# A helical minibinder against a Spongiibacteraceae DUF2190 family protein

The surface covered by the binder was a patchwork of loops and short strand segments, with acidic side chains set among small hydrophobic patches and polar turns. It belonged to a DUF2190 family protein from Spongiibacteraceae, and the 69-residue minibinder met it mainly with its first and third helices. All structures and binding outcomes described here were computed, and none was measured.

Target sequence, possibly one domain of the protein: MKNYVQKGEAITVTAPADVVAGEGVLLGDGLFGVAVNGALTGAEVTIITEGVFELPADATVAAGDVVEWNTGELLPIDAGVRIGVAVTGHANGLAQVKIG

Starting binder: MSARERLSMLKRAMRKALLGGSDEDAERYAAIRREAAENLSGENRAEFERSVAYYEPIAERRREERRRQ

Here is the predicted structure of the unmutated complex.
């Protein structure tokens, strides 16, 4: 198939900021994933765009919330971009989110 | 501004300053830590400190990687 490229679960992109492995990465307004490797801005980083991840969360996140990613933290969606749905609510600074 | 909104704002500002690499970011981080110490208490203060504990090692790893370049 001439227009097929890849499955899309793991995508290599140009890092939009310095990142370390395990951080959430939001590229523009629409592509979110969790970094597999560290990278400085402008270098290649592979992000996982599907799955359930434990990430920093605001205390207002509840299970089932549609969430956005804002400067390193999950929040219930408001003005940002939907990146997933919370699987668990906030507990001790973290929540589990299903992305993809 | 509610207490919840203040906590969220301070956590966001802390992350931006802590993860930045400039001298200005370091000054902002120190100021944000002082504001949190003065204005947050109880569970709100504990939540702020958990966020700091999560991000401090990440900020250090970023600084180490930048030094290698």

Each round made one or two substitutions in the running best and compared the variant with it.

## Helix 3 along Pro56, Val20 and Asp18

In round 1, with Y55F and R61K present, predicted binding appeared enhanced. The binder's Tyr55 had rested on target Pro56 and Gly72 and hydrogen-bonded to the Gly72 backbone, whereas phenylalanine kept only the Pro56 contact. Lys61 lay against target Val20, as arginine had. Elsewhere, binder Lys11 lost its salt bridge to target Asp58, and binder Arg15 lost contact with Gly72. These losses did not explain the gain, though they suggested that the tyrosine hydroxyl was dispensable. Both substitutions were carried forward.

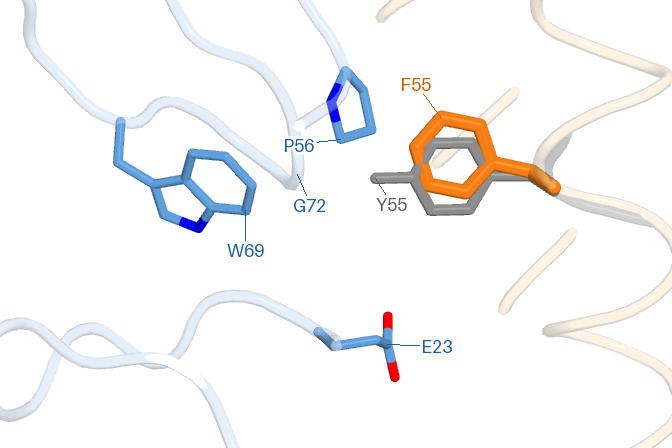
Y55F near target Glu23, Pro56, Trp69 and Gly72, with the old side chain gray, the new one orange and target residues blue. Only one of the repeated predictions is pictured each time, with dashes for its possible hydrogen bonds; the text follows the consensus of the predictions, so the two can differ.

For round 2, calculations indicated that K61Y with R62Q strongly disfavored complex formation, and no reliable pose emerged. The binder's Arg62 had lain against target Asp18, hydrogen-bonded to its backbone and formed a salt bridge with Glu23. Neutral glutamine could not supply that charge pairing, although the ring introduced beside Val20 may also have contributed.

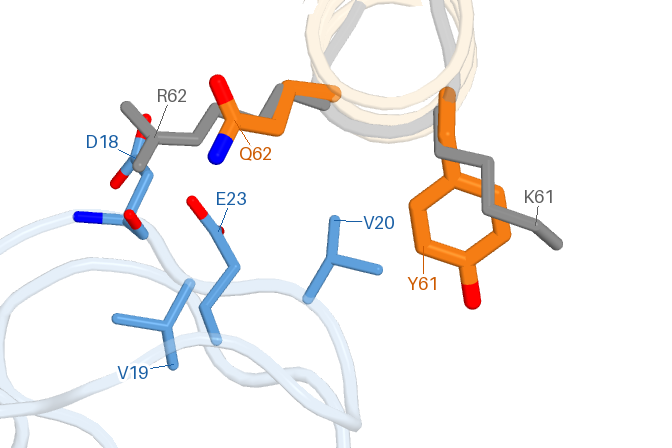
R62Q and K61Y laid onto the earlier design's pose, with target Asp18, Val19, Val20 and Glu23.

Swapping in S8N and R62N in round 3 left a much weaker predicted binder, which could not be placed with confidence. Binder Ser8 had hydrogen-bonded to target Asp58, and the larger asparagine may have fitted poorly there. At position 62, asparagine lacked both the reach and the charge of arginine.

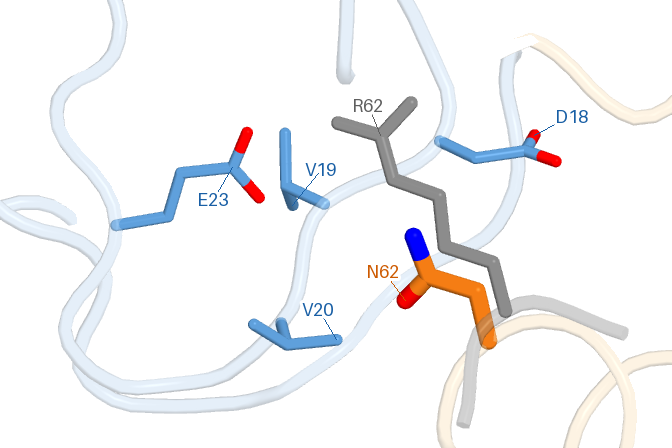
R62N beside target Asp18, Val19, Val20 and Glu23.

## Contacts spread across helices 1 and 3

The R12A and K61F variant of round 4 was dropped, with far worse predicted binding and an uncertain pose. Alanine removed most of a side chain that had lain on target Thr71, while phenylalanine replaced the flexible lysine over Val20. A hydrophobic ring might seem suited to valine, but neither aromatic variant at position 61 had fared well. Each carried a second substitution, so the ring's role remained unclear.

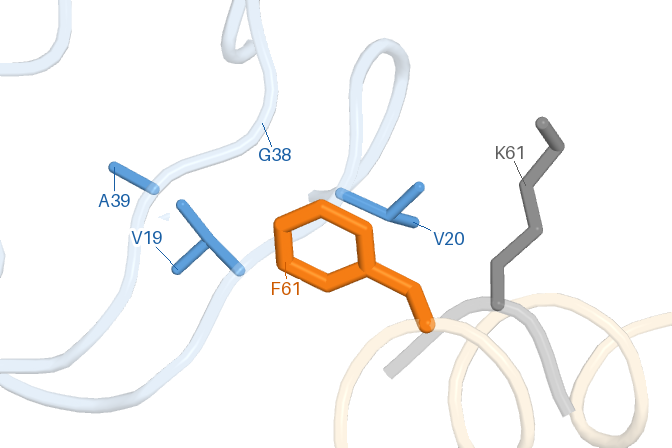
K61F with target Val19, Val20, Gly38 and Ala39.

In the presence of R4E and E47G, in round 5, modelled binding appeared sharply diminished and no dependable complex formed. Binder Arg4 had rested on target Thr60, and binder Glu47 had lain against His90 and hydrogen-bonded to it. Glycine removed the latter side chain and may have loosened helix 3, while R4E brought negative charge toward an already acidic surface.

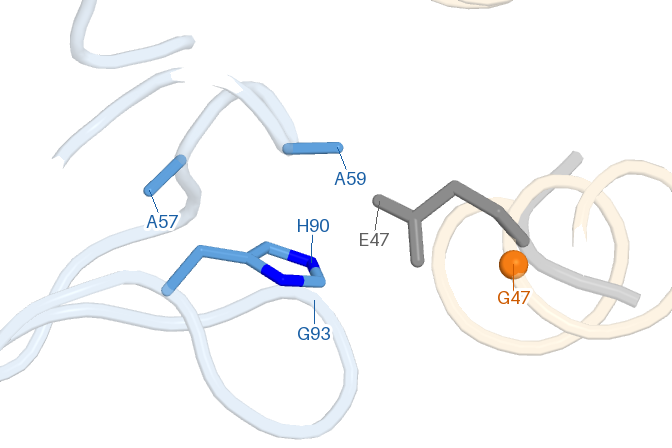
E47G with target Ala57, Ala59, His90 and Gly93.

Calculations for round 6 indicated that I58D with Q69K greatly disfavored association, leaving the binder's placement unresolved. Its Ile58 had packed against target Val20 and Glu23, and its terminal Gln69 against Leu40. Aspartate plausibly sacrificed hydrophobic contact and set one carboxylate beside another, but its effect was not separated from that of the lysine.

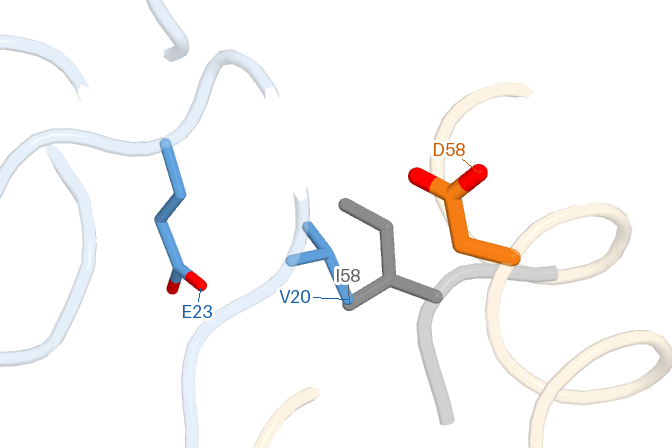
I58D next to target Val20 and Glu23.

Introducing S8K and R66Y in round 7 gave a far weaker predicted binder with no trustworthy pose. Lysine could in principle pair with target Asp58, but it was much longer than the serine that had hydrogen-bonded there. Tyrosine, meanwhile, could not replace the salt bridge from binder Arg66 to target Asp18.

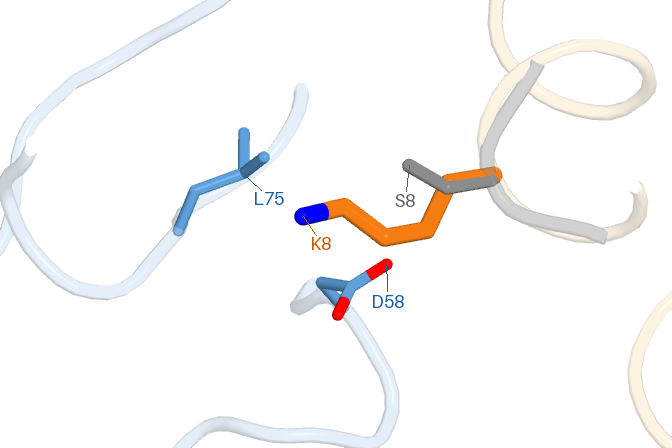
S8K laid onto the earlier design's pose, with target Asp58 and Leu75.

## The Asp18 loop and Glu23

Round 8 tested R62P with R66I, and the variant was set aside as a much poorer predicted binder without a settled pose. The pair removed the binder's salt bridges to both target Glu23 and Asp18. Proline, which lacks a backbone NH, probably also distorted helix 3.

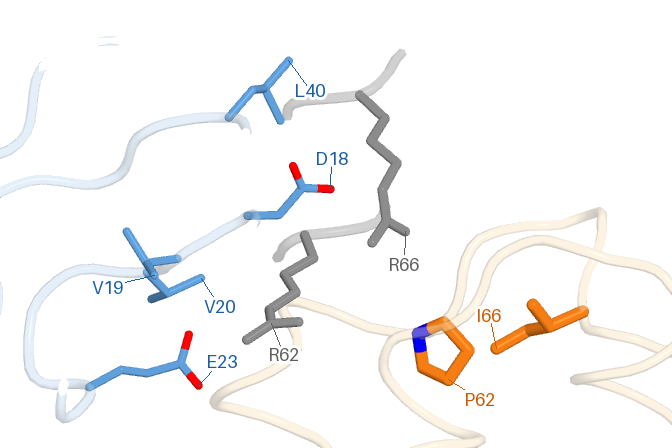
R62P and R66I laid onto the earlier design's pose, with target Asp18, Val19, Val20, Glu23 and Leu40.

With R62F and Q69N in round 9, computed binding appeared greatly reduced, and the complex was again ill defined. Phenylalanine offered bulk but neither a charge for target Glu23 nor a side-chain donor for the Asp18 backbone. Asparagine shortened the binder residue that had reached Leu40. The result fitted a need for arginine at position 62 without isolating it.

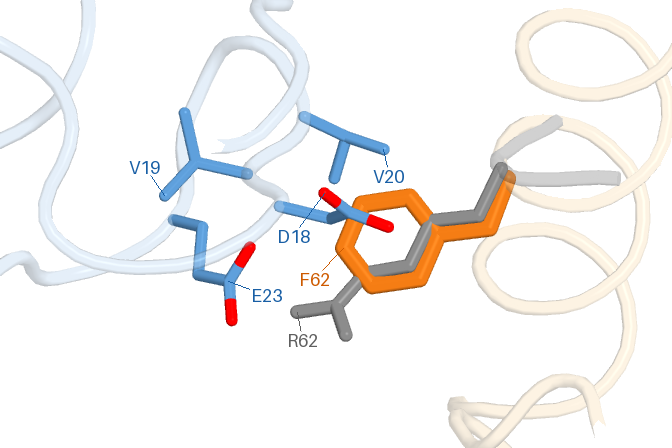
R62F beside target Asp18, Val19, Val20 and Glu23.

## Contacts at Thr60, Val20 and Leu40

In round 10, calculations indicated that R4A strongly favored complex formation. The binder's arginine had packed on target Thr60, whereas alanine only grazed it, so added contact could not account for the gain. Alanine may have stabilized the start of helix 1, where positive charge opposes the helix dipole, or relieved an awkward fit. R4A joined the running best. It also showed that losing Arg4 was not harmful in itself, leaving the new glutamate, E47G or both as likely causes in round 5.

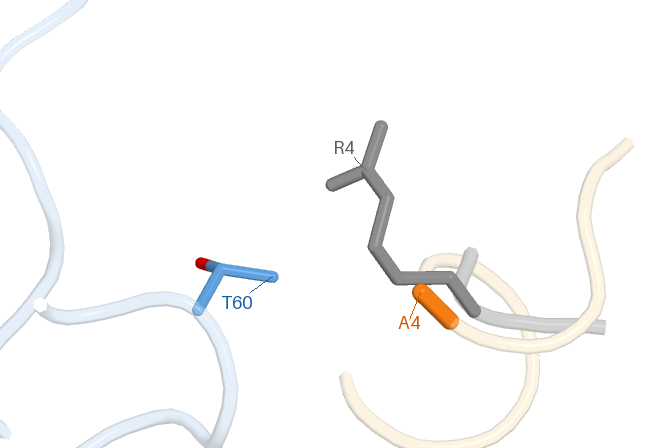
R4A next to target Thr60.

Swapping in R12K and I58Y in round 11 produced a much weaker predicted binder whose position was uncertain. Lysine preserved the charge of binder Arg12, previously against target Thr71. Tyrosine was the larger change and may have crowded the space that isoleucine filled against Val20 and Glu23, although either substitution could have been responsible.

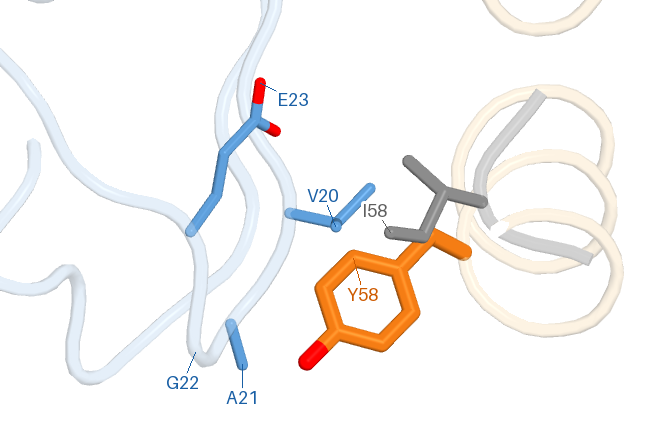
I58Y with target Val20, Ala21, Gly22 and Glu23.

The I32T and E65D variant of round 12 was kept, with better predicted binding. Binder position 32, in helix 2, made no persistent target contact as either residue. Glu65 had lain on target Leu40, which the shorter aspartate scarcely reached. Drawing a carboxylate away from leucine may have helped, as might an indirect effect from helix 2, but the contacts did not settle the cause. Both substitutions entered the running best.

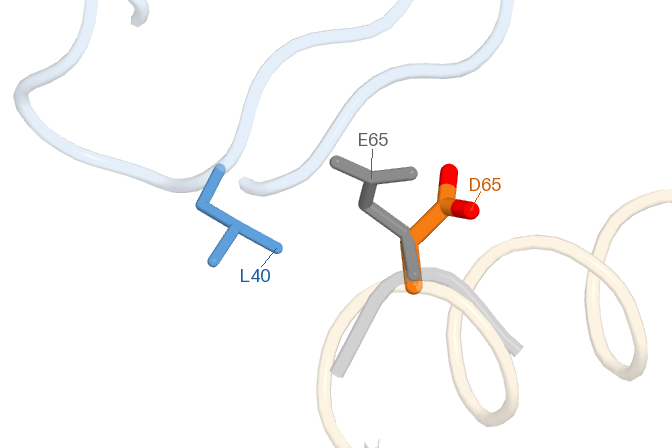
E65D near target Leu40.

## The His90 loop and other polar contacts

In the presence of E47N alone, in round 13, predicted binding appeared severely diminished and no credible pose was found. In the running best, binder Glu47 lay against target His90 and hydrogen-bonded to both that residue and the Gly93 backbone. Asparagine was shorter and neutral, so it probably could not sustain this arrangement. This single substitution tied the loss directly to position 47.

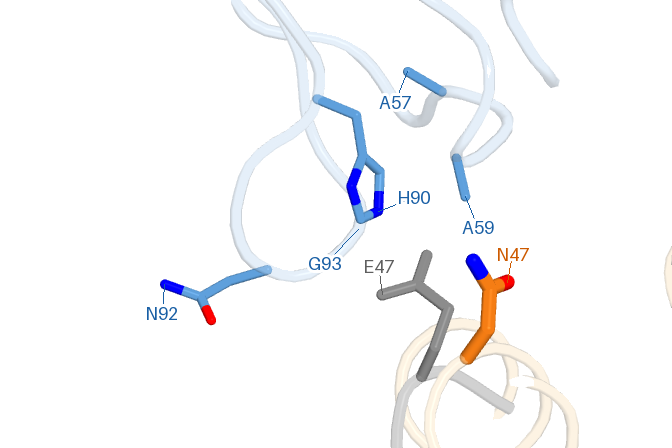
E47N with target Ala57, Ala59, His90, Asn92 and Gly93.

Calculations for round 14 indicated that A4V was roughly neutral toward complex formation. Like alanine, the binder's valine made only glancing contact with target Thr60. The position appeared to tolerate either small nonpolar residue, and alanine was retained.

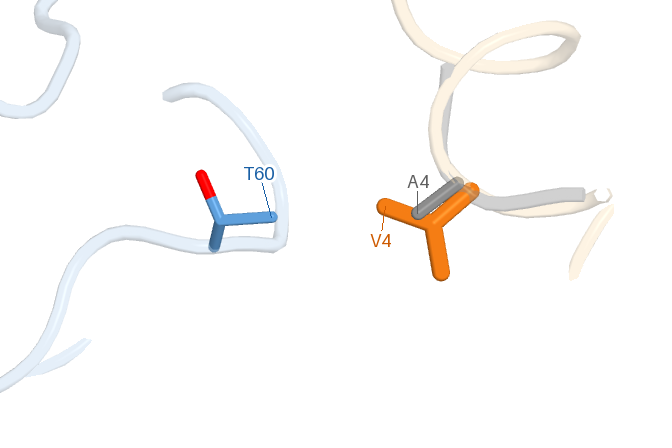
A4V next to target Thr60.

Introducing K16T and E47Q in round 15 left a weaker predicted binder, though one that still had a pose. Threonine hardly reached target Thr71, on which binder Lys16 had rested. Gln47 merely brushed Ala59 and His90, without the hydrogen bonds to His90 and Gly93. Binder Lys11 also traded its hydrogen bond to the target's Ala57 backbone for a salt bridge with Asp58. Because glutamine matches glutamate in length, the lost bonds suggested a role for the carboxylate, though K16T may have shared in the decline.

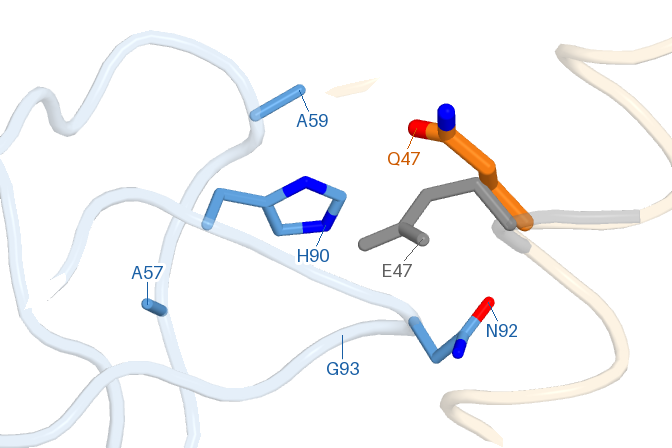
E47Q with target Ala57, Ala59, His90, Asn92 and Gly93.

The E47D and R62Y variant of round 16 was rejected, with far worse predicted binding and no convincing pose. Aspartate kept the binder's charge near target His90 but shortened its reach, while tyrosine gave up the salt bridge to Glu23. The outcome could not show whether aspartate alone would have served.

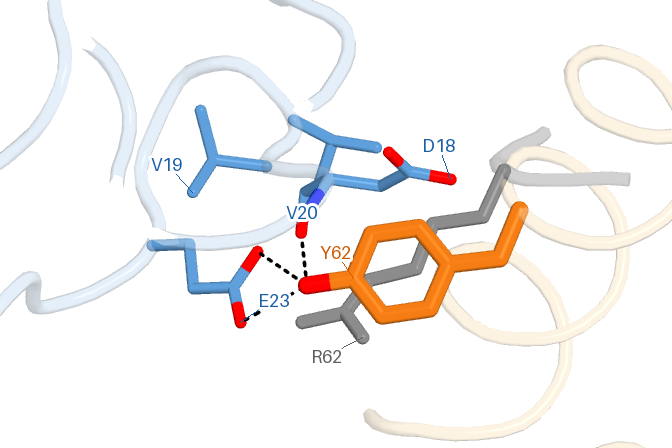
R62Y beside target Asp18, Val19, Val20 and Glu23.

## The assembled interface

The best design overall came from round 12 and carried R4A, I32T, Y55F, R61K and E65D. Its interface was confidently modelled, and its predicted binding was far better than that of the starting design.

Final binder: MSAAERLSMLKRAMRKALLGGSDEDAERYAATRREAAENLSGENRAEFERSVAYFEPIAEKRREDRRRQ

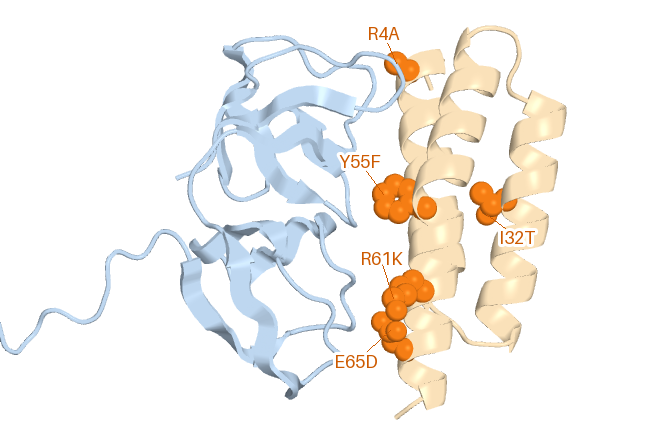
The whole final complex, with the target pale blue, the binder pale orange and side chains that differ from the start as orange spheres.

On helix 3, the predictions favored glutamate at position 47 for the target's His90 and Gly93, and arginines at 62 and 66 for its Glu23 and Asp18. Between these polar anchors, binder Tyr54 and Phe55 covered target Pro56, with Tyr54 also on Leu94, while Ile58 and Lys61 covered Val20. On helix 1, Ser8 hydrogen-bonded to target Asp58, Lys11 and Arg15 paired with Glu73, and Arg15 and Lys16 lay on Thr71. Binder Lys11, Arg15 and Tyr54 were never varied, so their importance rested on contacts alone.

The clearest predicted preferences, both from single substitutions, were a small nonpolar residue over arginine at binder position 4 and glutamate over asparagine at 47. Paired substitutions argued more tentatively against removing the charge at 62 or 66, enlarging Ser8, placing an acid or ring at 58, or placing a ring at 61. Overall, the predictions favored long basic side chains facing the target's acids, an intact glutamate at its histidine loop and closely fitted hydrophobic residues in between.